# Tuning an antibody Fv against an Rrf2 family regulator

The target is an Rrf2 family transcriptional regulator from Planctomycetia: MTPYGKTAQTAIAAISRLAEMYDPVKRVKLNSAEIAENRKMPQPVVAKVLTILSQAGLVNGSPGPGGGYWLARNPEMVTLYDVVSLFERQEENVSCPFGPHYCGTGPHCPMHFDLLKVREQMISFLRGCSLARFVGWKPGQPATDSHSTRQLPILPMI

The starting Fv: VH: EVQLLESGGGLVQPGGSLRLSCAASGFSFRSSEMGWVRQAPGKGLEWVSSISRSGLRIYYADSVKGRFTISRDNSKNTLYLQMNSLRAEDTAVYYCAKIDYLGGGPQFDYWGQGTLVTVSS VL: DIQMTQSPSSLSASVGDRVTITCRASQYIELSLNWYQQKPGKAPKLLIYSLDNLQSGVPSRFSGSGSGTDFTLTISSLQPEDFATYYCQQTKNDIYTFGQGTKVEIK

Computed backbone of the complex, before any changes:
Amino acid sequence: MTPYGKTAQTAIAAISRLAEMYDPVKRVKLNSAEIAENRKMPQPVVAKVLTILSQAGLVNGSPGPGGGYWLARNPEMVTLYDVVSLFERQEENVSCPFGPHYCGTGPHCPMHFDLLKVREQMISFLRGCSLARFVGWKPGQPATDSHSTRQLPILPMI
Amino acid sequence: EVQLLESGGGLVQPGGSLRLSCAASGFSFRSSEMGWVRQAPGKGLEWVSSISRSGLRIYYADSVKGRFTISRDNSKNTLYLQMNSLRAEDTAVYYCAKIDYLGGGPQFDYWGQGTLVTVSS
Amino acid sequence: DIQMTQSPSSLSASVGDRVTITCRASQYIELSLNWYQQKPGKAPKLLIYSLDNLQSGVPSRFSGSGSGTDFTLTISSLQPEDFATYYCQQTKNDIYTFGQGTKVEIK
């Protein structure tokens, strides 16, 4: 069960790519084609989410040849929840992620309460996770706390 | 130790303005969401407004929309509430609160001691 | 807006009693329900968040339960320091609404 849909997922993929290239001194621009190629996503979908992100003030864009997109804000100040909330569905029905009538129990399956708790923990993670985690990240590079503005205790292994 | 200290309350006439401040210490203010809650004398708690760490998400109660503006200055660890067009029903103690979400949904885990705003002719 | 209705508005109980306070939401709010305690002249204090999670430093005699629209705060054995007003708060969609409060008086 995911706390967001495919459009929000695409938006995260796009804006995190801009965060990877973020430089506070040198503005690195990427167009939708470059982002789509890197993330292996359809360019039209990436272009659409970048427009929405631009309208919300999370990215800037410049048109024409040599144009592209870049982050409008310090990546430390933008959370994944800030991004997801732009694409959040207004659907309030509480049908189980397996469907409204699965398991023959109607809209609430036996796992409904447990699944809500799992979703709440995933949303909690999104609220605490900034784009700073992507700054300068490359495959194979170890994760660090240097991008965090808050030291969190290490959770027990699950 | 988390500390929140409100200031700027006082007596004001209807139609007037006040700006409340909340000085924060003992936690990463820039990484926290913040809110204002008020309590009229002898009455219950009423949420007023909240603001995300960068100000990208700002919410208001219907009773104050268009009259109150929440803001924050992360370089000064300070939360603000600009209150305009004040009415008698805005008379209350105004609490500053830290909003946390670790381990669950949003929660007002630390509160200041409040500052009294009195709107009276 | 989601309306939160607490009952009773006040109650009296003896030390050692089991006390229950109810809170009803005007629409389904899933797990998005907190409980606060407020003593006279003091700021509110978080007791329980996200339905049933006990805040650090809060005694285990406090518990939260319910689902959807109907919620209960339980104090399993009332203590003299539990004289206070209790508030529920819904948090769905980053809009926060408090109930009217329930005053607990010790006989």

The site is mostly helical. Glu76, Met77, Tyr81 and Asp82 form one patch with Leu58 and Arg73, and the stretch from His112 to Gly128 forms another, mixing hydrophobic and charged side chains.

H: and L: mark heavy- and light-chain residues, target residues have no prefix, and numbering is sequential along each chain. All structures and shifts in binding here are predictions, not measurements.

## Step 1

H:S28T/H:S52K/L:L31V/L:D94I is strongly disfavored by the calculation relative to the start. No reliable pose emerges, so only the old contacts offer clues. L:Asp94 hydrogen-bonds to Tyr81 and pairs with Arg127, which isoleucine cannot do, and valine may fall short of Leu116 and Lys117, where L:Leu31 rests.

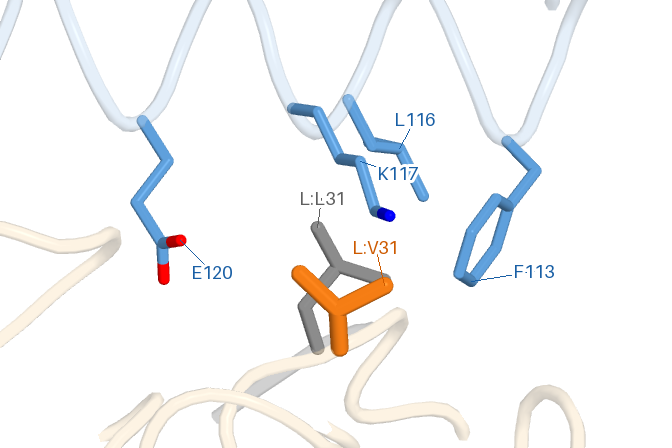
L:L31V overlaid on the earlier pose near Leu116 and Lys117, with the old side chain gray, the new orange and target residues blue. Here and below, any dashes link polar atoms that lie close in one sampled model; some don't hold up in repeat predictions, and the text doesn't count them.

## Step 2

The calculation heavily disfavors H:S31Y/H:E33D/H:G104Y/H:P106E, and the complex is uncertain. Shortening H:Glu33 may break its salt bridge to Arg127, which also loses H:Pro106 as a packing partner. Tyrosine could be too bulky where H:Gly104 skims Glu120, Gln121 and Ser124.

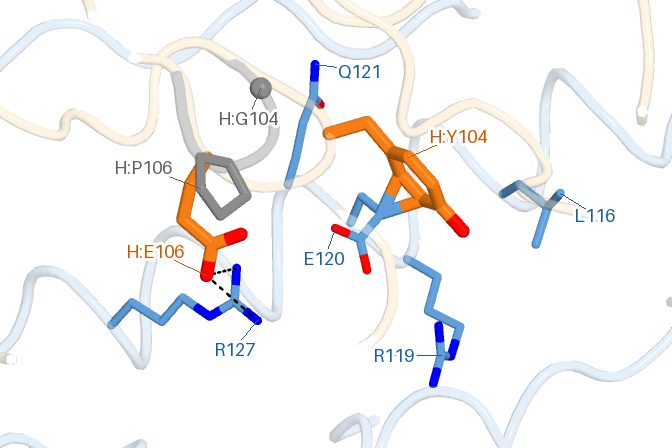
H:G104Y/H:P106E with Glu120, Gln121 and Arg127.

## Step 3

H:S31A/H:S52T/H:R53G/H:D100T is disfavored. H:Ala31 gains contact with Glu76, but glycine gives up the packing of H:Arg53 against Met77 and Thr79. The neighboring H:Ser54 also loses its hydrogen bond to the Met77 backbone, so the losses in CDR-H2 may outweigh the gains.

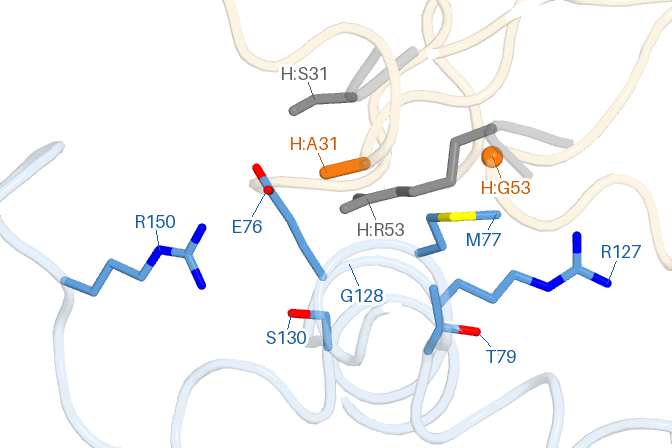
H:R53G/H:S31A with Glu76, Met77 and Thr79.

## Step 4

With H:Y101Q/H:P106V/L:Y28F/L:L31D, the design is sharply disfavored and cannot be placed with confidence. Phenylalanine lacks the hydroxyl with which L:Tyr28 presumably bonds to His112, and L:Asp31 would bring charge against hydrophobic Leu116. The heavy-chain changes both replace residues lying against Arg127.

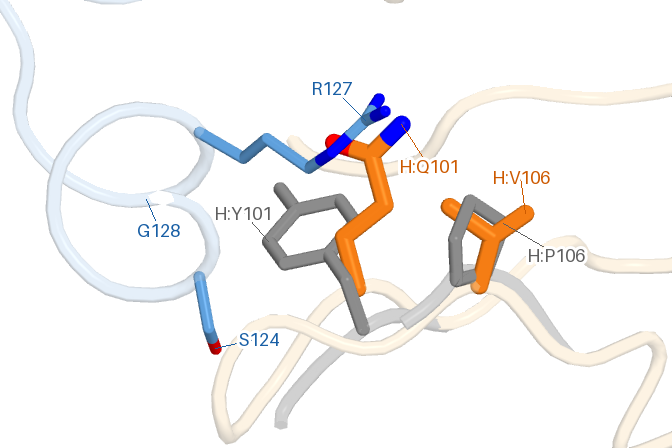
H:Y101Q/H:P106V superimposed on the earlier pose beside Ser124, Arg127 and Gly128.

## Step 5

H:Y101A/L:S32K is favored by the calculation and becomes the running best. In CDR-L1, L:Ser32 has no steady partner, whereas lysine reaches Glu120 for a salt bridge, a plausible source of the gain. H:Ala101 loses a hydrogen bond to the Arg127 backbone but still packs there and keeps its own backbone bond to Ser124, so the ring looks dispensable.

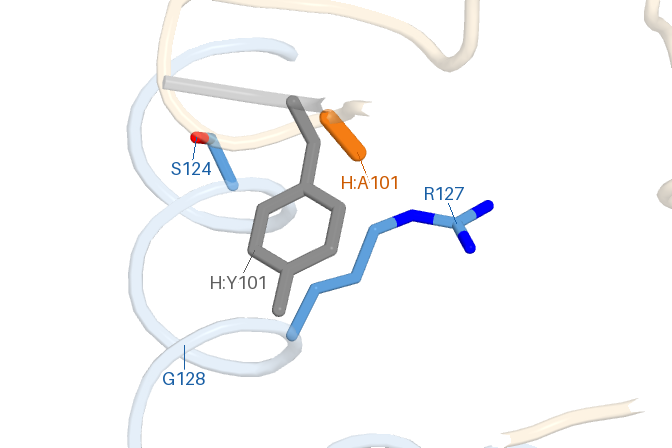
H:Y101A with Ser124, Arg127 and Gly128.

## Step 6

L:L31Y/L:D52Y is disfavored by a wide margin, with no dependable pose. Replacing L:Asp52 in CDR-L2 removes the charge that pairs with Lys117. A tyrosine may also crowd the spot where L:Leu31 fits against Phe113, Leu116 and Lys117.

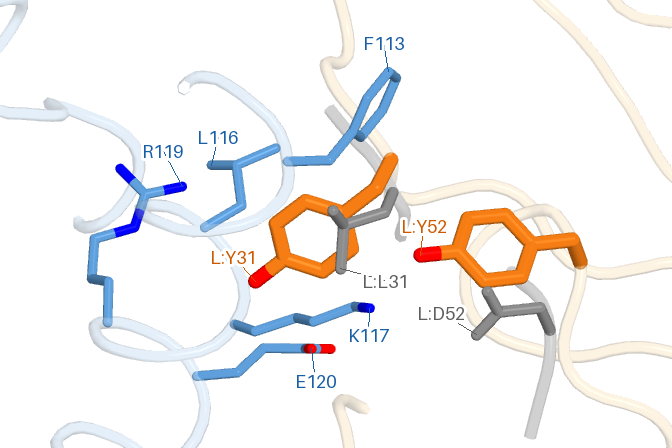
L:L31Y/L:D52Y with Phe113, Leu116 and Lys117.

## Step 7

The calculation strongly disfavors H:R57W/L:K32N/L:D94F and settles on no clear arrangement. Each change neutralizes a salt-bridging residue: H:Arg57 pairs with Asp82, L:Lys32 with Glu120, and L:Asp94 with Arg127. Aromatic bulk is probably a poor substitute for matched charges here.

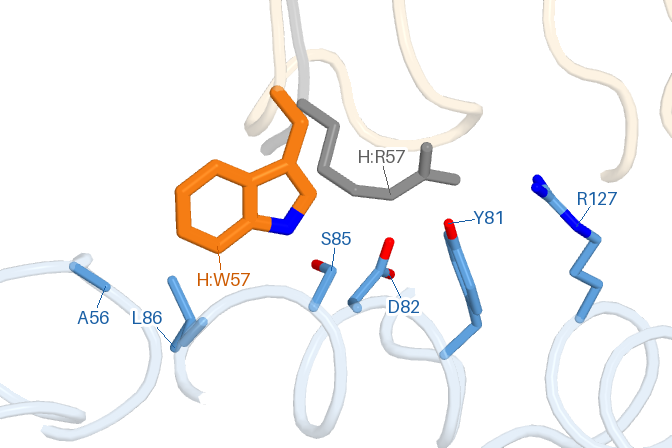
H:R57W laid over the earlier pose near Tyr81, Asp82 and Arg127.

## Step 8

H:S52T/H:A101Y/L:K32S/L:Y96A comes out disfavored. It reverses step 5 and alters two residues with little or no target contact. The restored tyrosine hydrogen-bonds to Arg127, but serine only grazes Glu120, consistent with the lysine mattering. Hydrogen bonds from H:Ser54 to Met77 and L:Asp94 to Tyr81 also disappear.

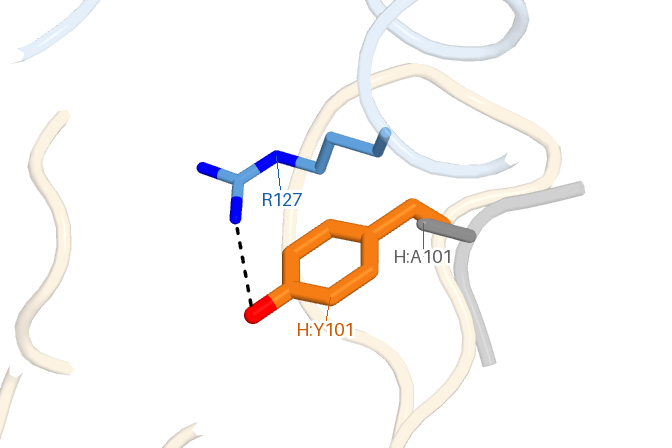
H:A101Y beside Arg127.

## Step 9

The calculation favors H:D100T/H:G103P/L:Y96A, and all three changes carry forward. In CDR-H3, H:Gly103 hardly meets the target, while proline lies against Glu120, Gln121 and Ser124 and may stiffen the loop. The H:Gly104 backbone gains a bond to Glu120, although H:Leu102 loses its bond to Ser124. The other changed positions make no steady contact, but indirect contributions remain possible.

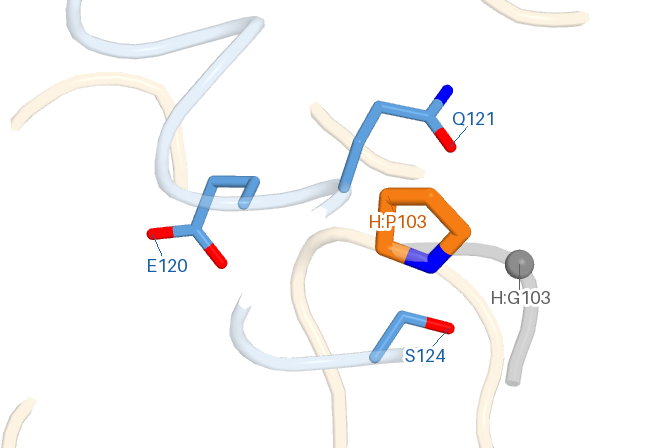
H:G103P with Glu120, Gln121 and Ser124.

## Step 10

H:E33D/H:L102H/H:P103H/L:K32Y is heavily disfavored. H:Asp33 keeps its charge but loses Arg127, suggesting that length matters. L:Tyr32 offers Glu120 a hydrogen bond in place of a salt bridge, and H:His103 forfeits the proline's packing. Position H:102 stays marginal.

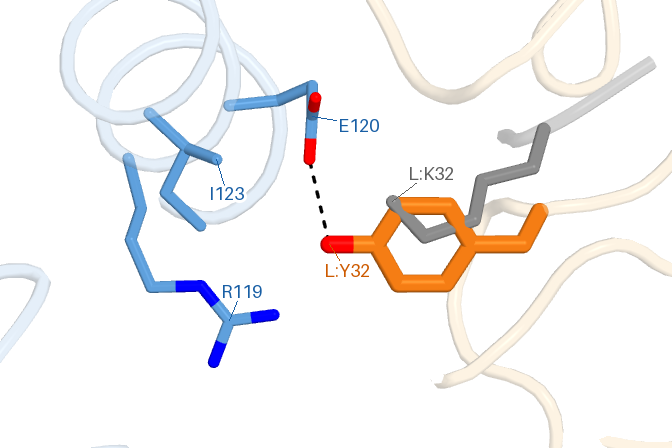
L:K32Y with Arg119, Glu120 and Ile123.

## Step 11

H:L56F/H:A101L/H:D109A/L:L31I is favored, giving a new running best. H:Phe56 keeps the contacts with Leu58, Arg73 and Asp82 and extends to Ala56 and Leu86. H:Leu101 covers Arg127 and Gly128, L:Ile31 adds Glu120, and H:Ala109 has no steady partner. Fuller packing is the likely explanation, though no single change can take the credit.

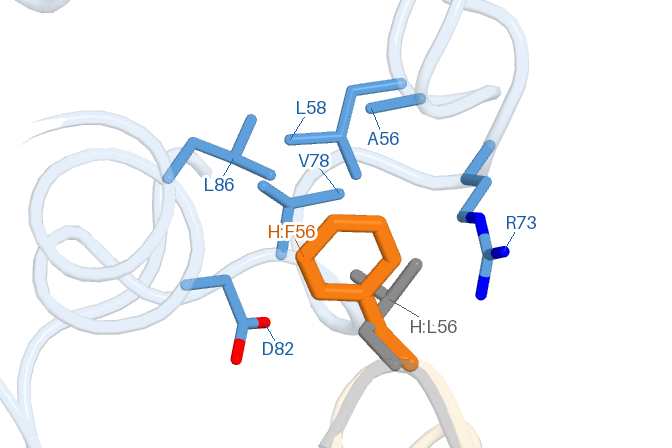
H:L56F among Ala56, Leu58, Arg73, Asp82 and Leu86.

## Step 12

The calculation disfavors H:R30Q/H:L102I/L:D52H/L:N93Y. H:Gln30 loses the salt bridge to Glu76, and L:His52 touches Lys117 without the former charge pairing. L:Tyr93 leaves Gln90 for glancing contacts nearby, while H:Ile102 adds nothing evident. The lost charges probably account for part of the drop.

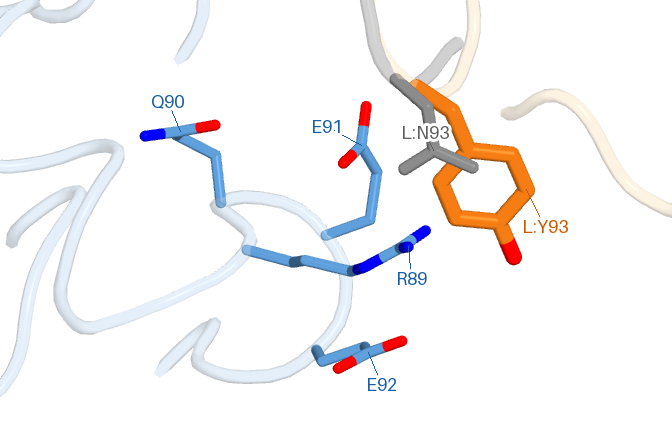
L:N93Y with Arg89, Gln90, Glu91 and Glu92.

## Step 13

H:P103F/L:N93W is disfavored, despite new backbone hydrogen bonds from H:Phe103 and H:Gly104. Phenylalanine retains Gln121 but not the proline's contact with Glu120, and tryptophan trades Gln90 for Glu88 and Arg89. H:Leu101 also leaves Gly128, suggesting a less suitable seating of CDR-H3.

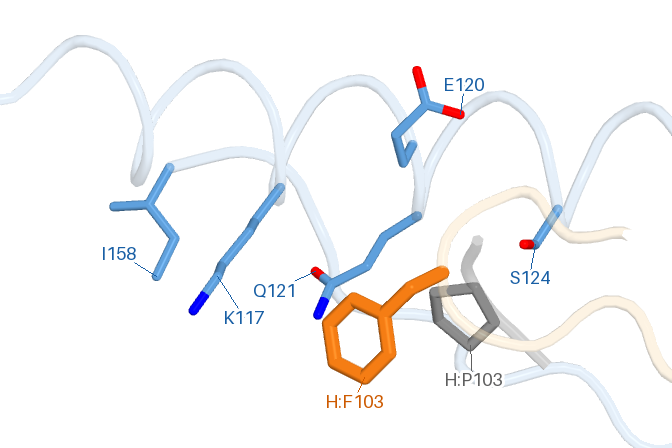
H:P103F with Glu120, Gln121 and Ser124.

## Step 14

For H:L102M/H:P106F/L:N93E, the calculation is unfavorable. The heavy-chain positions only brush the target before and after, and L:Glu93 loses Gln90, perhaps repelled by nearby Glu91 and Glu92. The contact of H:Leu101 with Gly128 and the bond from H:Gly104 to Glu120 go too.

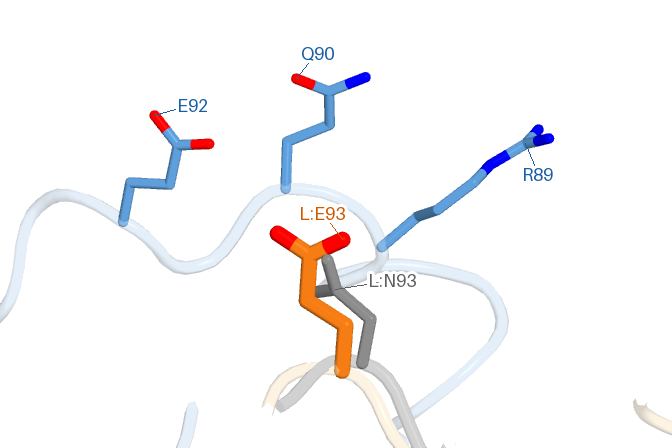
L:N93E with Arg89, Gln90 and Glu92.

## Step 15

H:F56H/H:P103V/H:P106M is strongly disfavored. The smaller, more polar histidine keeps Leu58 and Asp82 but loses Ala56, Arg73 and Leu86. Valine preserves the proline's packing partners, yet H:Gly104 no longer bonds to Glu120, hinting that proline also shapes the backbone. H:Met106 finds no steady partner.

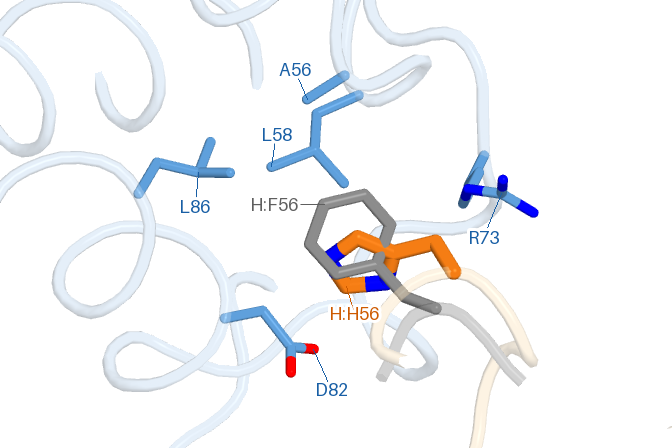
H:F56H with Ala56, Leu58, Arg73, Asp82 and Leu86.

## Step 16

The calculation sharply disfavors L:K92N/L:D94I and yields no trustworthy pose. In CDR-L3, L:Lys92 has no steady contact, whereas L:Asp94 rests against Tyr81 and hydrogen-bonds to it. Losing the aspartate is the likelier cause, in line with steps 1 and 7, although it is never changed alone.

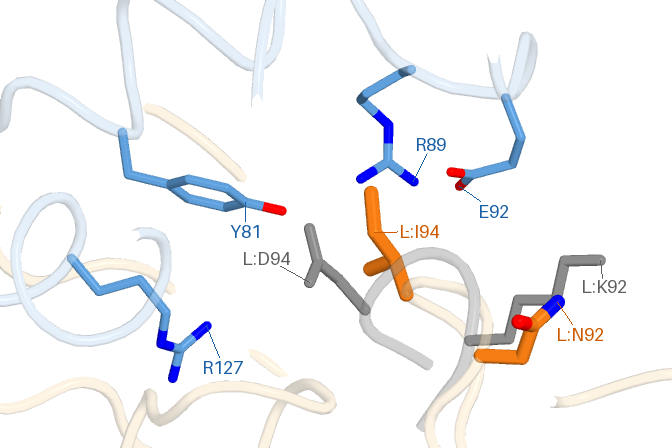
L:D94I/L:K92N overlaid on the earlier pose near Tyr81, Arg89, Glu92 and Arg127.

## Step 17

H:F56L/H:P103Y is disfavored by a large margin. Leucine gives up Ala56 and Leu86, supporting a role for the phenyl ring. Tyrosine, like phenylalanine in step 13, meets Gln121 but not Glu120, so either change or both may be responsible.

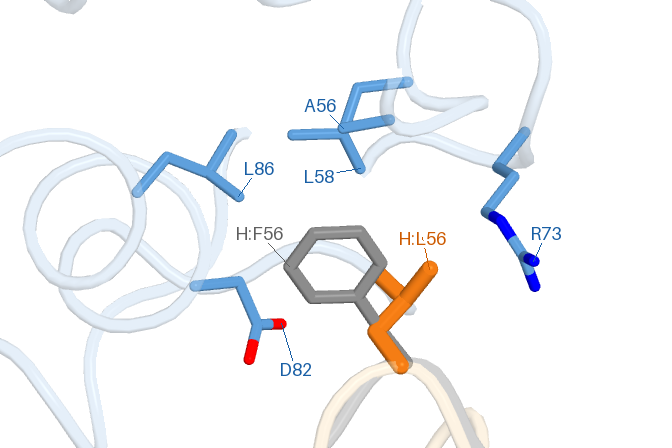
H:F56L with Ala56, Leu58, Arg73, Asp82 and Leu86.

## The overall best design

The step 11 design is the best overall and is strongly favored over the start. It carries H:L56F/H:D100T/H:Y101L/H:G103P/H:D109A/L:L31I/L:S32K/L:Y96A.

Its sequence: VH: EVQLLESGGGLVQPGGSLRLSCAASGFSFRSSEMGWVRQAPGKGLEWVSSISRSGFRIYYADSVKGRFTISRDNSKNTLYLQMNSLRAEDTAVYYCAKITLLPGGPQFAYWGQGTLVTVSS VL: DIQMTQSPSSLSASVGDRVTITCRASQYIEIKLNWYQQKPGKAPKLLIYSLDNLQSGVPSRFSGSGSGTDFTLTISSLQPEDFATYYCQQTKNDIATFGQGTKVEIK

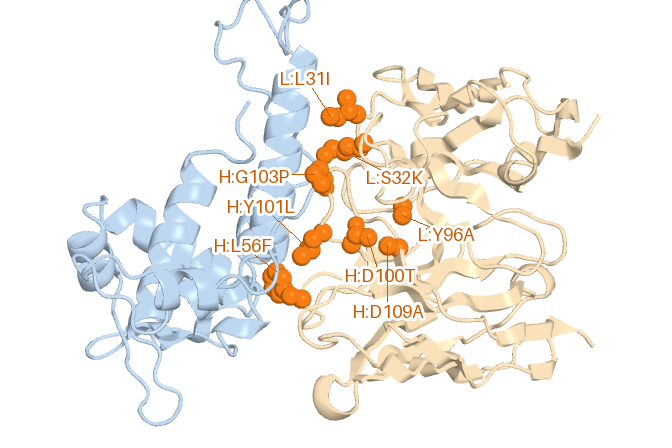
The final complex, with the target pale blue, the binder pale orange and side chains that differ from the start as orange spheres.

## What this target wants

The predictions favor complementary charges with enough reach: H:Arg30 for Glu76, H:Glu33 for Arg127, H:Arg57 for Asp82, L:Lys32 for Glu120 and L:Asp52 for Lys117. L:Glu30 pairs with Arg119 but is never varied. They also favor keeping L:Asp94 against Tyr81, L:Asn93 against Gln90, and H:Arg53 and H:Ser54 against Met77.

Among these polar contacts, the preferred side chains are nonpolar and closely fitted: phenylalanine at H:56 for the Ala56, Leu58 and Leu86 patch, leucine at H:101 over Arg127 and Gly128, proline at H:103 against Glu120 and Gln121, and isoleucine at L:31 beside Phe113 and Leu116.

Designs that neutralize the paired charges, shorten H:Glu33, shrink H:Phe56, make L:94 hydrophobic or put aromatics at H:103 or L:93 are all predicted to fare worse. Because changes always come in groups, each of these preferences is an inference.